# Reading a Binder Interface on a Peptidylprolyl Isomerase, One Mutation at a Time

## The two sequences

The target is a peptidylprolyl isomerase from Metatheria, the marsupial lineage; the sequence may be one domain of the protein. Enzymes of this family speed the flipping of the peptide bond before proline.

Target sequence: MGVEIETISPGDGRTFPKKGQTCVVHYTGMLQNGKKFDSSRDRNKPFRFKIGRQEVIKGFEDGTAQMSLGQRAKLTCTPDVAYGATGHPGVIPANATLIFDVELLRSCRSQPDVHKPGPSPPAAGDPASSSLLTWN

The binder is a minibinder, a small protein of 70 residues.

Starting binder sequence: DEEEIYDRLYKRYKKQFKKVLGDDFNETEFEMFFNAGFYYTYREQKLDEEEIAAVFDENVRILEEKKAAQ

No laboratory test stands behind this page: the structures, and every effect on binding, are a model's predictions.

## The site

The target offers a mixed surface. Its strands supply aromatic residues such as F37, F47, F49 and F100, and a helix adds F60. Loops bring charge at K35, K36 and E55, and a turn runs through H88, P89, G90 and V91. Near the end of the chain lies a segment from S129 to N136, which includes L132, L133 and W135.

The binder lays helix 2 across most of this. In the starting model, M32 sits among F47, V56, F60 and F100, while Y40 reaches K35, F37 and V91. Helix 1 and helix 3 contribute at the edges, largely against the target's end segment.

Each candidate below changes the working design, meaning the best design so far. Try to answer each question before reading on.

## Helix 2 beside F47

Would the E31W variant outcompete the working design for the target?

Result: No, it would plausibly lose, and by a wide margin. The starting design stays. Residue 31 is on helix 2, where the binder's E31 rests against the target's F47. With W31 the model settles on no dependable pose, so there are no new contacts to read. Tryptophan is much larger than glutamate, and lack of room is one possible cause.

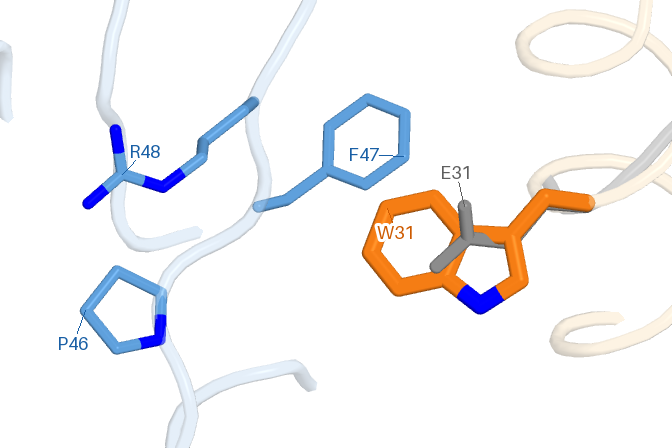
E31W laid onto the earlier design's pose, near P46, F47 and R48, with the old side chain gray, the new one orange and the target's residues blue. In every panel, a dashed line is a polar contact in that particular model; a bond that most other predictions lack is treated as absent in the text.

I'm tempted to drop T28Y from the panel. Would that mean missing a better binder?

Result: No, it can go; binding is predicted to decline sharply. The working design is unchanged. T28, near the start of helix 2, touches F47, F49 and E55 on the target. Y28 leaves the model without a trustworthy pose, so the contacts cannot say what fails. Tyrosine's extra bulk, in a place that holds a small threonine, may be the problem.

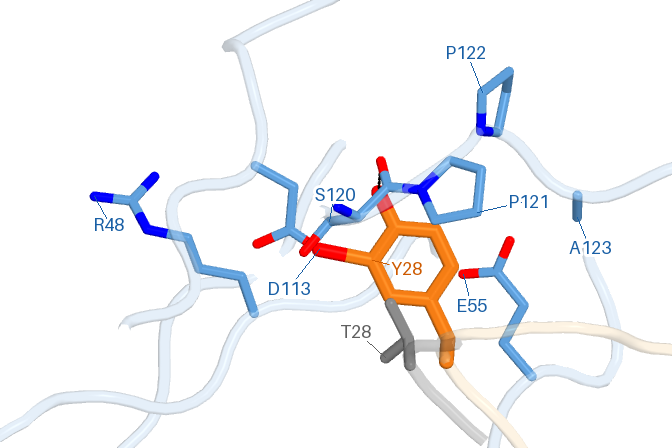
T28Y near the target's R48, E55, D113, S120, P121, P122 and A123.

## The far end of helix 2, and helix 1

Suppose someone swapped in E44P. Would that be an upgrade for binding?

Result: No, a predicted downgrade, so the working design stays. E44 lies toward the far end of helix 2, where its negative charge sits by the target's positive K35. P44 keeps no steady contact with the target. Elsewhere the binder gains some: F17 and F33 both reach L132, and M32 reaches Y27. These do not rescue the prediction. Proline fits poorly within a helix, which may be what costs this candidate.

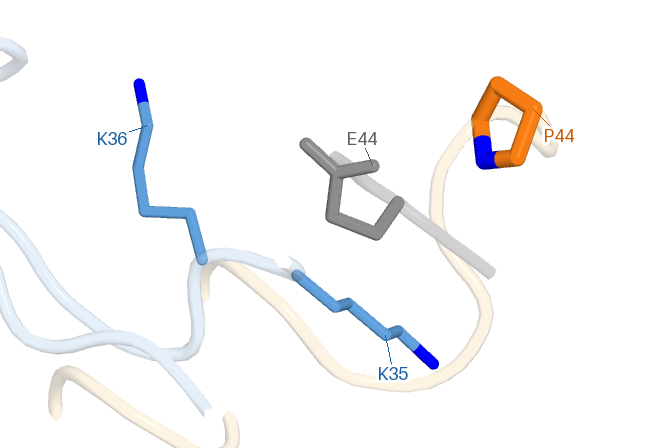
E44P near the target's K35 and K36.

Would the F17R variant outcompete the working design for the target?

Result: No, the model expects it to lose, and it is set aside. F17 is on helix 1 and nestles against the target's L133. R17 finds no lasting partner there. The whole pose shifts, and on helix 3 both L63 and K66 lose their contact with W135. A charged arginine is probably a poorer match than phenylalanine for a greasy leucine.

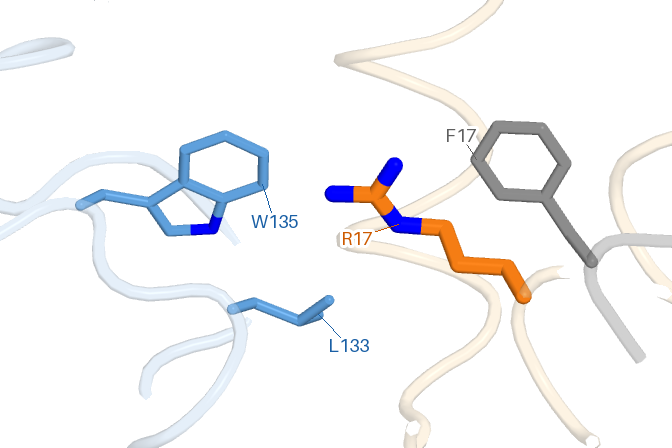
F17R near the target's L133 and W135.

## The middle of helix 2 and the target's end segment

I'm tempted to drop G37L from the panel. Would that mean missing a better binder?

Result: No, it can be dropped; predicted binding falls a long way. The working design stands. G37 is midway along helix 2 and only grazes H88 and V91 on the target. Glycine has no side chain, so the helix can lie close here. L37 yields no reliable pose, and its added bulk is a likely, though unproven, reason.

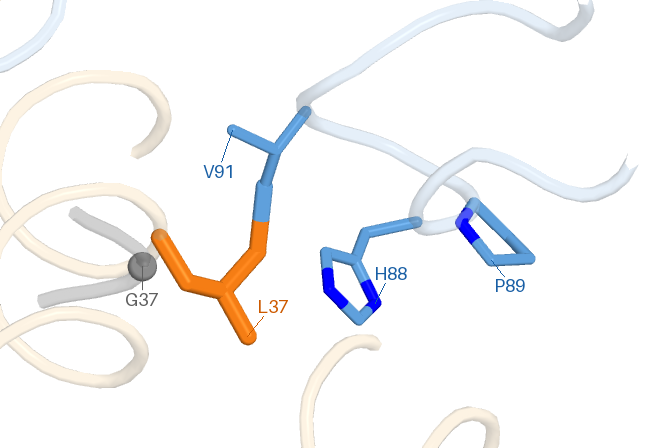
G37L near the target's H88, P89 and V91.

Suppose someone swapped in F33R. Would that be an upgrade for binding?

Result: No, more of a wash by the model's reckoning, so F33 is retained. F33 is on helix 2, touching H88 and L133, and its backbone hydrogen-bonds to H88. R33 keeps all of that. It also touches W135, and its side chain hydrogen-bonds to the backbone of L133. Elsewhere N59 gains a hydrogen bond to H88, while E44 loses K35. The new polar contacts may simply offset the loss of the greasy ring.

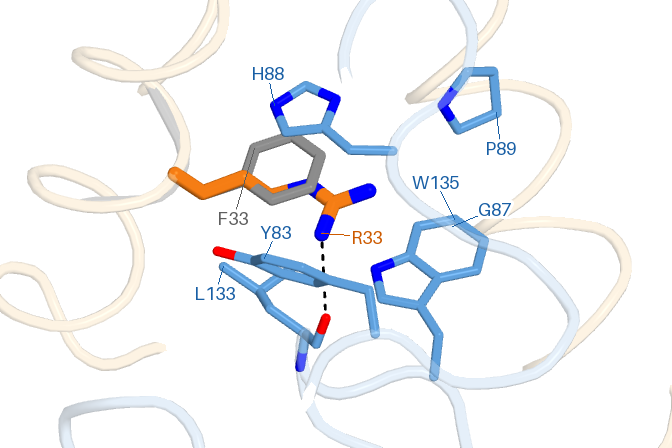
F33R near the target's Y83, G87, H88, P89, L133 and W135.

Would the E29F variant outcompete the working design for the target?

Result: Yes, plausibly it would, and E29F becomes part of the working design. E29, early in helix 2, touches E55, S131 and L133 on the target and hydrogen-bonds to S131. F29 gives up that bond and the S131 contact. In return it meets V56, I57, Y83 and L132, keeps E55 and L133, and gains a backbone-to-backbone hydrogen bond with E55. M32 also gains Y27, though E44 loses K35. A greasy ring probably suits this largely nonpolar company better than a negative charge does.

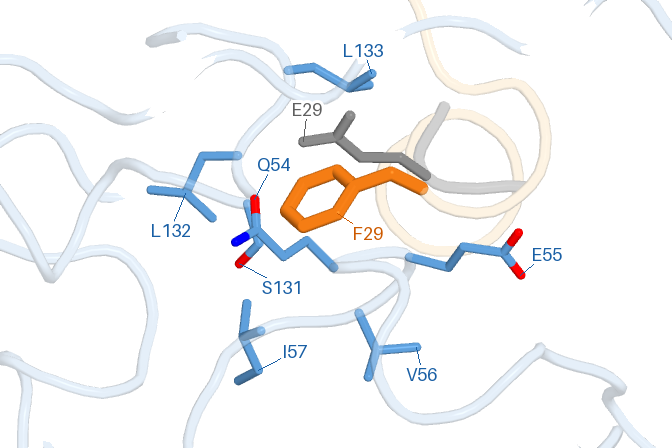
E29F near the target's Q54, E55, V56, I57, S131, L132 and L133.

## The loop before helix 2, and position 40

I'm tempted to drop D23K from the panel. Would that mean missing a better binder?

Result: Yes, keep it; it is predicted to bind better, and the working design now carries D23K alongside E29F. D23 is in the loop between helices 1 and 2 and has no steady contact in the current model. K23 does little more, just grazing P127. The visible changes are next door: L21 gains S131 and T134, and D24 gains S130. Against that, F29 loses its hydrogen bond and contact with E55, and its contact with V56. The contacts do not plainly explain the gain.

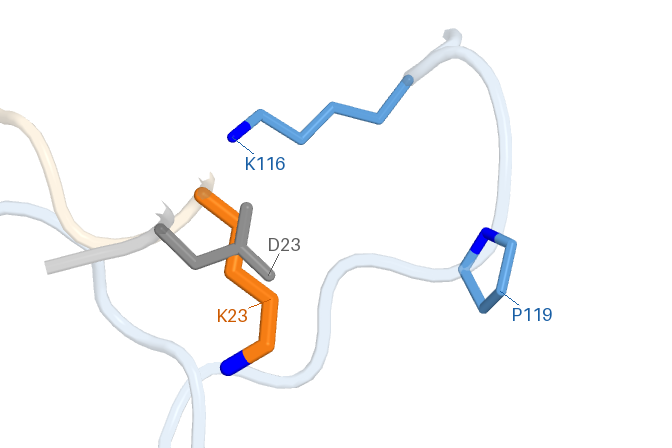
D23K near the target's K116 and P119.

Suppose someone swapped in Y40P. Would that be an upgrade for binding?

Result: No, a downgrade, the model predicts, so Y40 remains. Y40, on helix 2, touches K35, F37 and V91 on the target and shares a backbone-to-backbone hydrogen bond with F37. P40 keeps F37 and V91 but loses K35 and the hydrogen bond. The pose shifts too: F29 regains E55 and V56, while L21 loses S131 and T134, and D24 loses S130. Proline has no aromatic ring, which may matter beside F37 and K35.

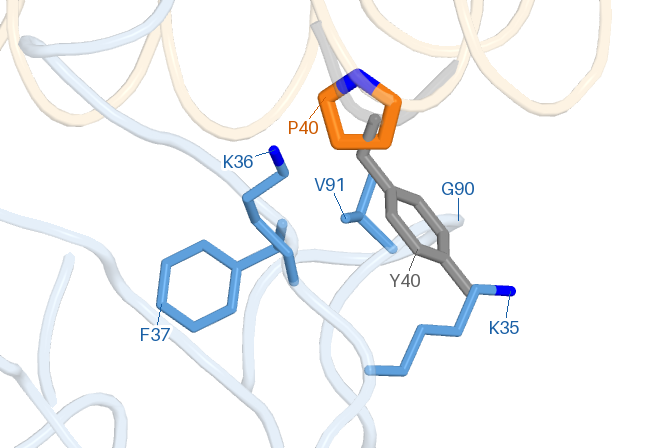
Y40P near the target's K35, K36, F37, G90 and V91.

Would the Y40L variant outcompete the working design for the target?

Result: No, plausibly it would lose badly, and the working design is untouched. L40, like P40, still touches F37 and V91 but lacks K35 and the backbone hydrogen bond with F37. Nearby, Y39 trades R43 for K36 and F37, and M32 gains F100. Leucine is greasy, so greasiness alone does not seem to be enough; the missing aromatic ring again looks like a plausible cause.

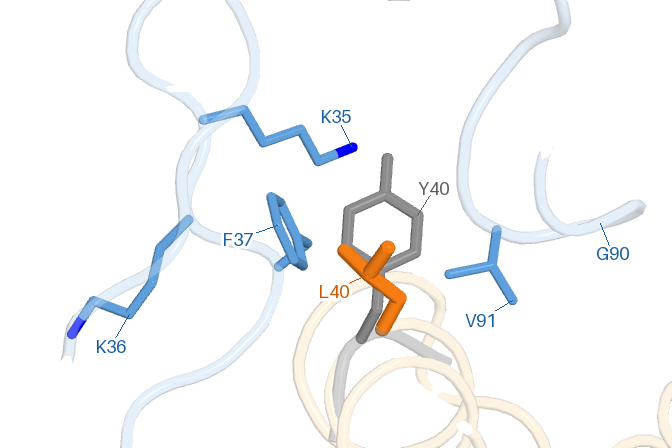
Y40L near the target's K35, K36, F37, G90 and V91.

## The aromatic cluster and the loop beside it

I'm tempted to drop M32F from the panel. Would that mean missing a better binder?

Result: Yes, keep it; the prediction is for better binding, and M32F joins the working design. M32 sits on helix 2 amid the target's Y27, F47, V56 and F60. F32 lets go of Y27, holds the other three and adds I57 and F100. Around it, N26 and F29 gain E55, while N26 loses A128, F29 loses W135 and L63 loses T134. An aromatic ring is probably at home among so many aromatic and greasy neighbors.

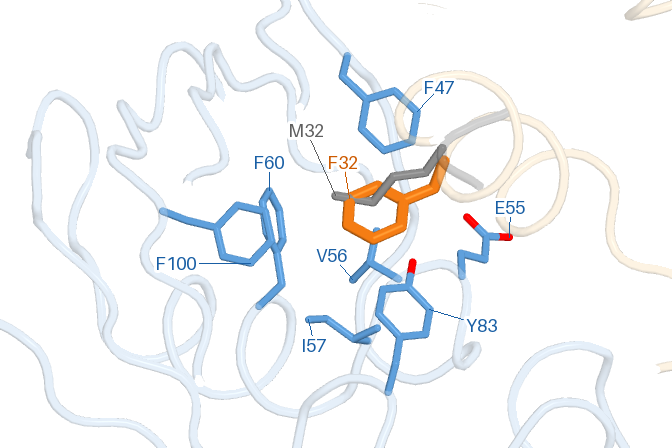
M32F near the target's F47, E55, V56, I57, F60, Y83 and F100.

Suppose someone swapped in N26D. Would that be an upgrade for binding?

Result: No, a downgrade in the model's view, so N26 stays. N26 is in the loop just before helix 2. It hydrogen-bonds to the target's E55 and touches it, and its backbone hydrogen-bonds to S131. D26 is nearly the same size but negative, and it lands close to the negative E55. T28 also loses F47. Repulsion between like charges is the likely reason.

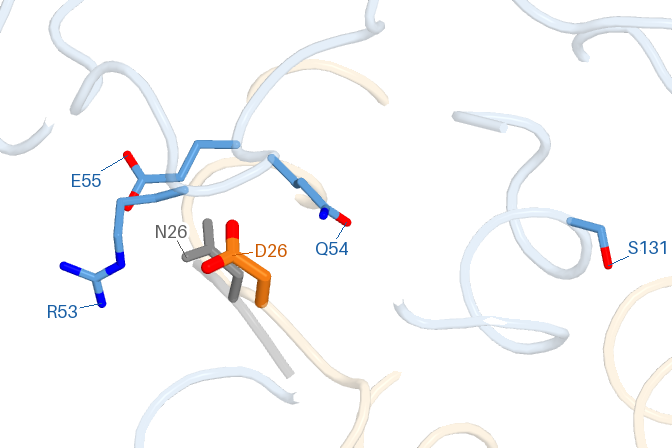
N26D near the target's R53, Q54, E55 and S131.

## Back along helix 2, and the loop once more

Would the A36D variant outcompete the working design for the target?

Result: No, it would plausibly lose by a large margin, and A36 is kept. A36 is a small residue on helix 2, set against the target's F37. With D36 the model finds no pose worth trusting, so the contacts are silent on the cause. A charged group is likely a poor companion for a phenylalanine ring.

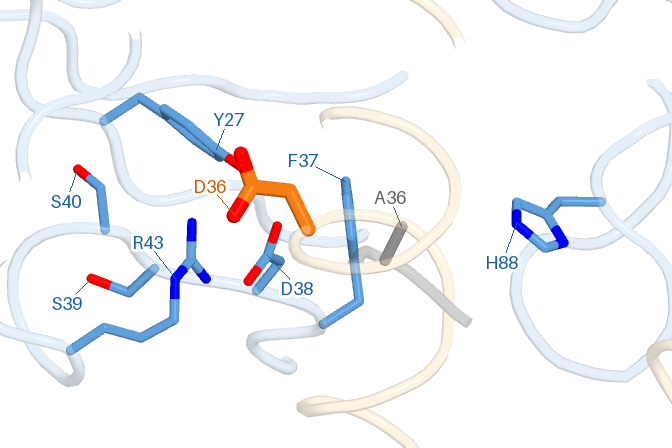
A36D laid onto the earlier design's pose, near Y27, F37, D38, S39, S40, R43 and H88.

I'm tempted to drop Y40W from the panel. Would that mean missing a better binder?

Result: No, it is predicted to bind about the same, and Y40 remains in the working design. W40 keeps every contact Y40 makes, including the backbone hydrogen bond with F37. It adds L31 and K36, and its side chain hydrogen-bonds to the backbone of G90. The extra contacts bring no predicted gain. Still, tryptophan is aromatic and holds its ground where proline and leucine do not, which fits the idea that a ring matters here.

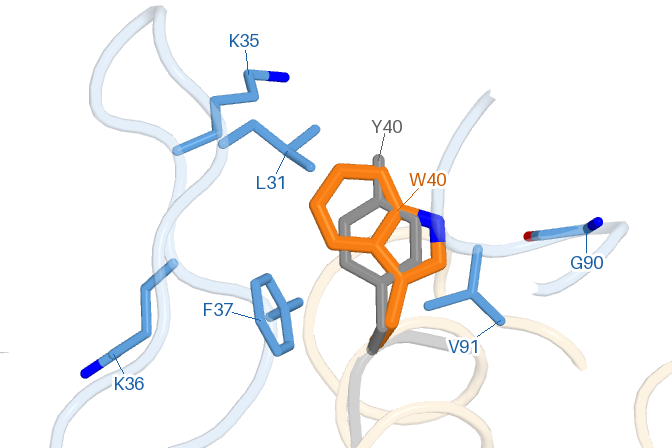
Y40W near the target's L31, K35, K36, F37, G90 and V91.

Suppose someone swapped in F33I. Would that be an upgrade for binding?

Result: No, a predicted downgrade, and F33 stays. In the current model F33 touches H88 and W135, with its backbone hydrogen-bonded to H88. I33 keeps H88 and that bond, gains Y83 and loses W135. F29 picks up V56 and I57, but L21 loses S131 and T134, and D24 loses a backbone hydrogen bond with S131. The smaller side chain may support the surrounding interface less well.

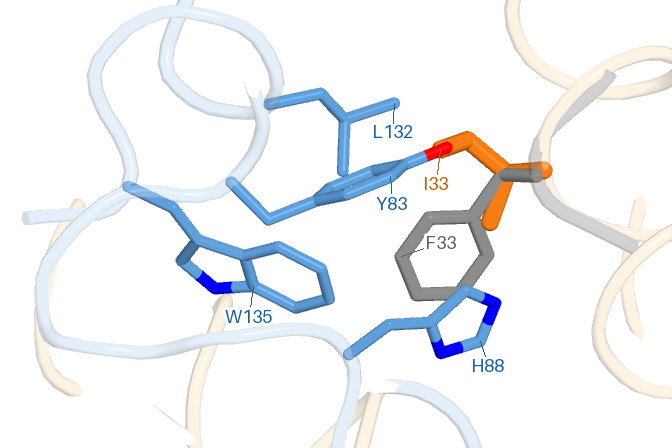
F33I near the target's Y83, H88, L132 and W135.

Would the K23L variant outcompete the working design for the target?

Result: No, plausibly it would lose heavily, so K23 is kept. K23, in the loop between helices 1 and 2, has no steady contact with the target, and L23 gives no dependable pose. The contacts therefore offer no explanation. A greasy side chain in a loop with little to rest against may be unfavorable.

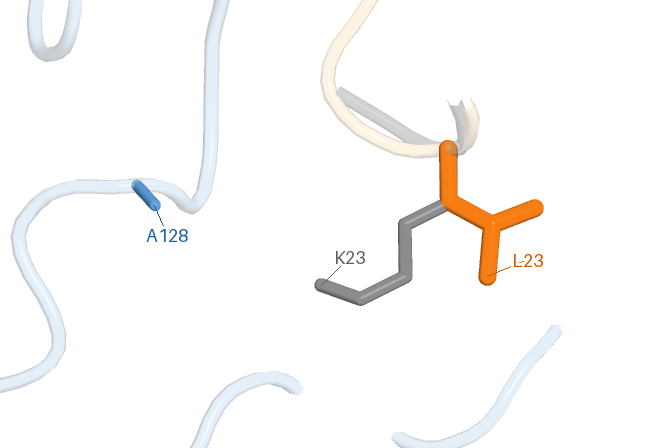
K23L laid onto the earlier design's pose, near A128.

I'm tempted to drop F33H from the panel. Would that mean missing a better binder?

Result: No, drop it; binding is predicted to decline steeply, and F33 is retained. H33 keeps W135 and the backbone hydrogen bond to H88, and its side chain gains a hydrogen bond and contact with Y83. It no longer rests against H88. As with I33, L21 loses S131 and T134, and D24 loses its backbone bond with S131. That shared loss may count for more than the new bond.

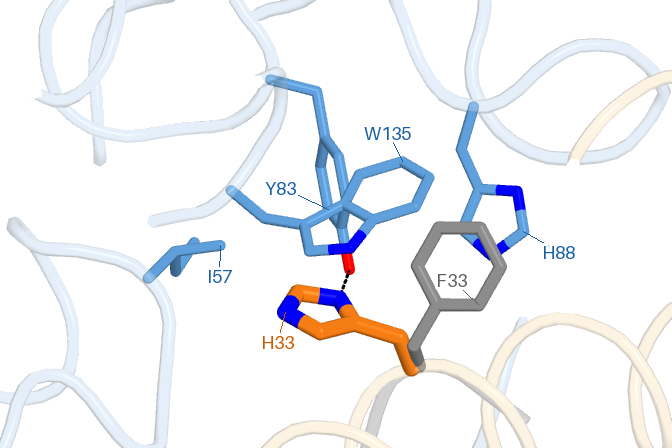
F33H near the target's I57, Y83, H88 and W135.

## The final design

The overall best is the working design carrying E29F, D23K and M32F, predicted to bind far better than the start.

Final binder sequence: DEEEIYDRLYKRYKKQFKKVLGKDFNETFFEFFFNAGFYYTYREQKLDEEEIAAVFDENVRILEEKKAAQ

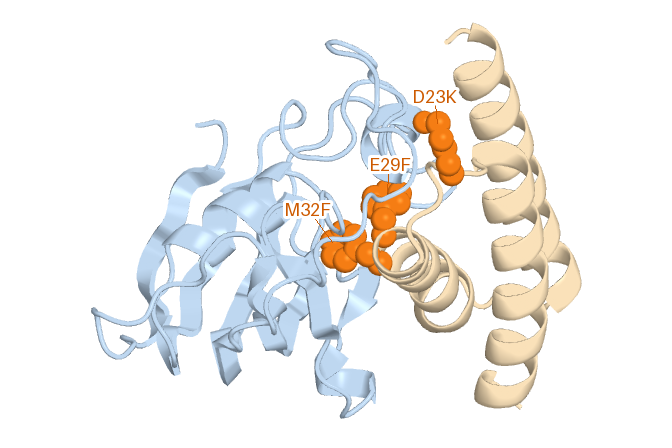
The whole final complex, target pale blue and binder pale orange, with the side chains that differ from the start as orange spheres.

## What this target wants from a binder

The predictions favor a helix 2 that puts greasy and aromatic side chains against the target's own. Position 32 does best with phenylalanine, among F47, V56, I57, F60 and F100. Position 29 favors phenylalanine over glutamate. Position 40 favors an aromatic ring: tyrosine and tryptophan are level, while proline and leucine fall behind.

Position 33 is less tidy. Phenylalanine and arginine come out level in an earlier design, yet isoleucine and histidine lose in a later one, so no single property explains it.

Small residues look best left small where the helix runs close: G37, A36 and T28 each fare badly when replaced, though A36 was tested only with a charge. E31 does not tolerate tryptophan.

Charge needs matching. Near E55, the predictions favor neutral N26 over aspartate. E44 pairs with K35, but its only replacement was proline, so the value of its charge is not isolated. On helix 1, F17 is preferred to arginine. In the loop, lysine at 23 beats both aspartate and leucine, for reasons the contacts leave open.

What to avoid, then, is added bulk at tight spots, negative charge beside E55, and proline within helix 2.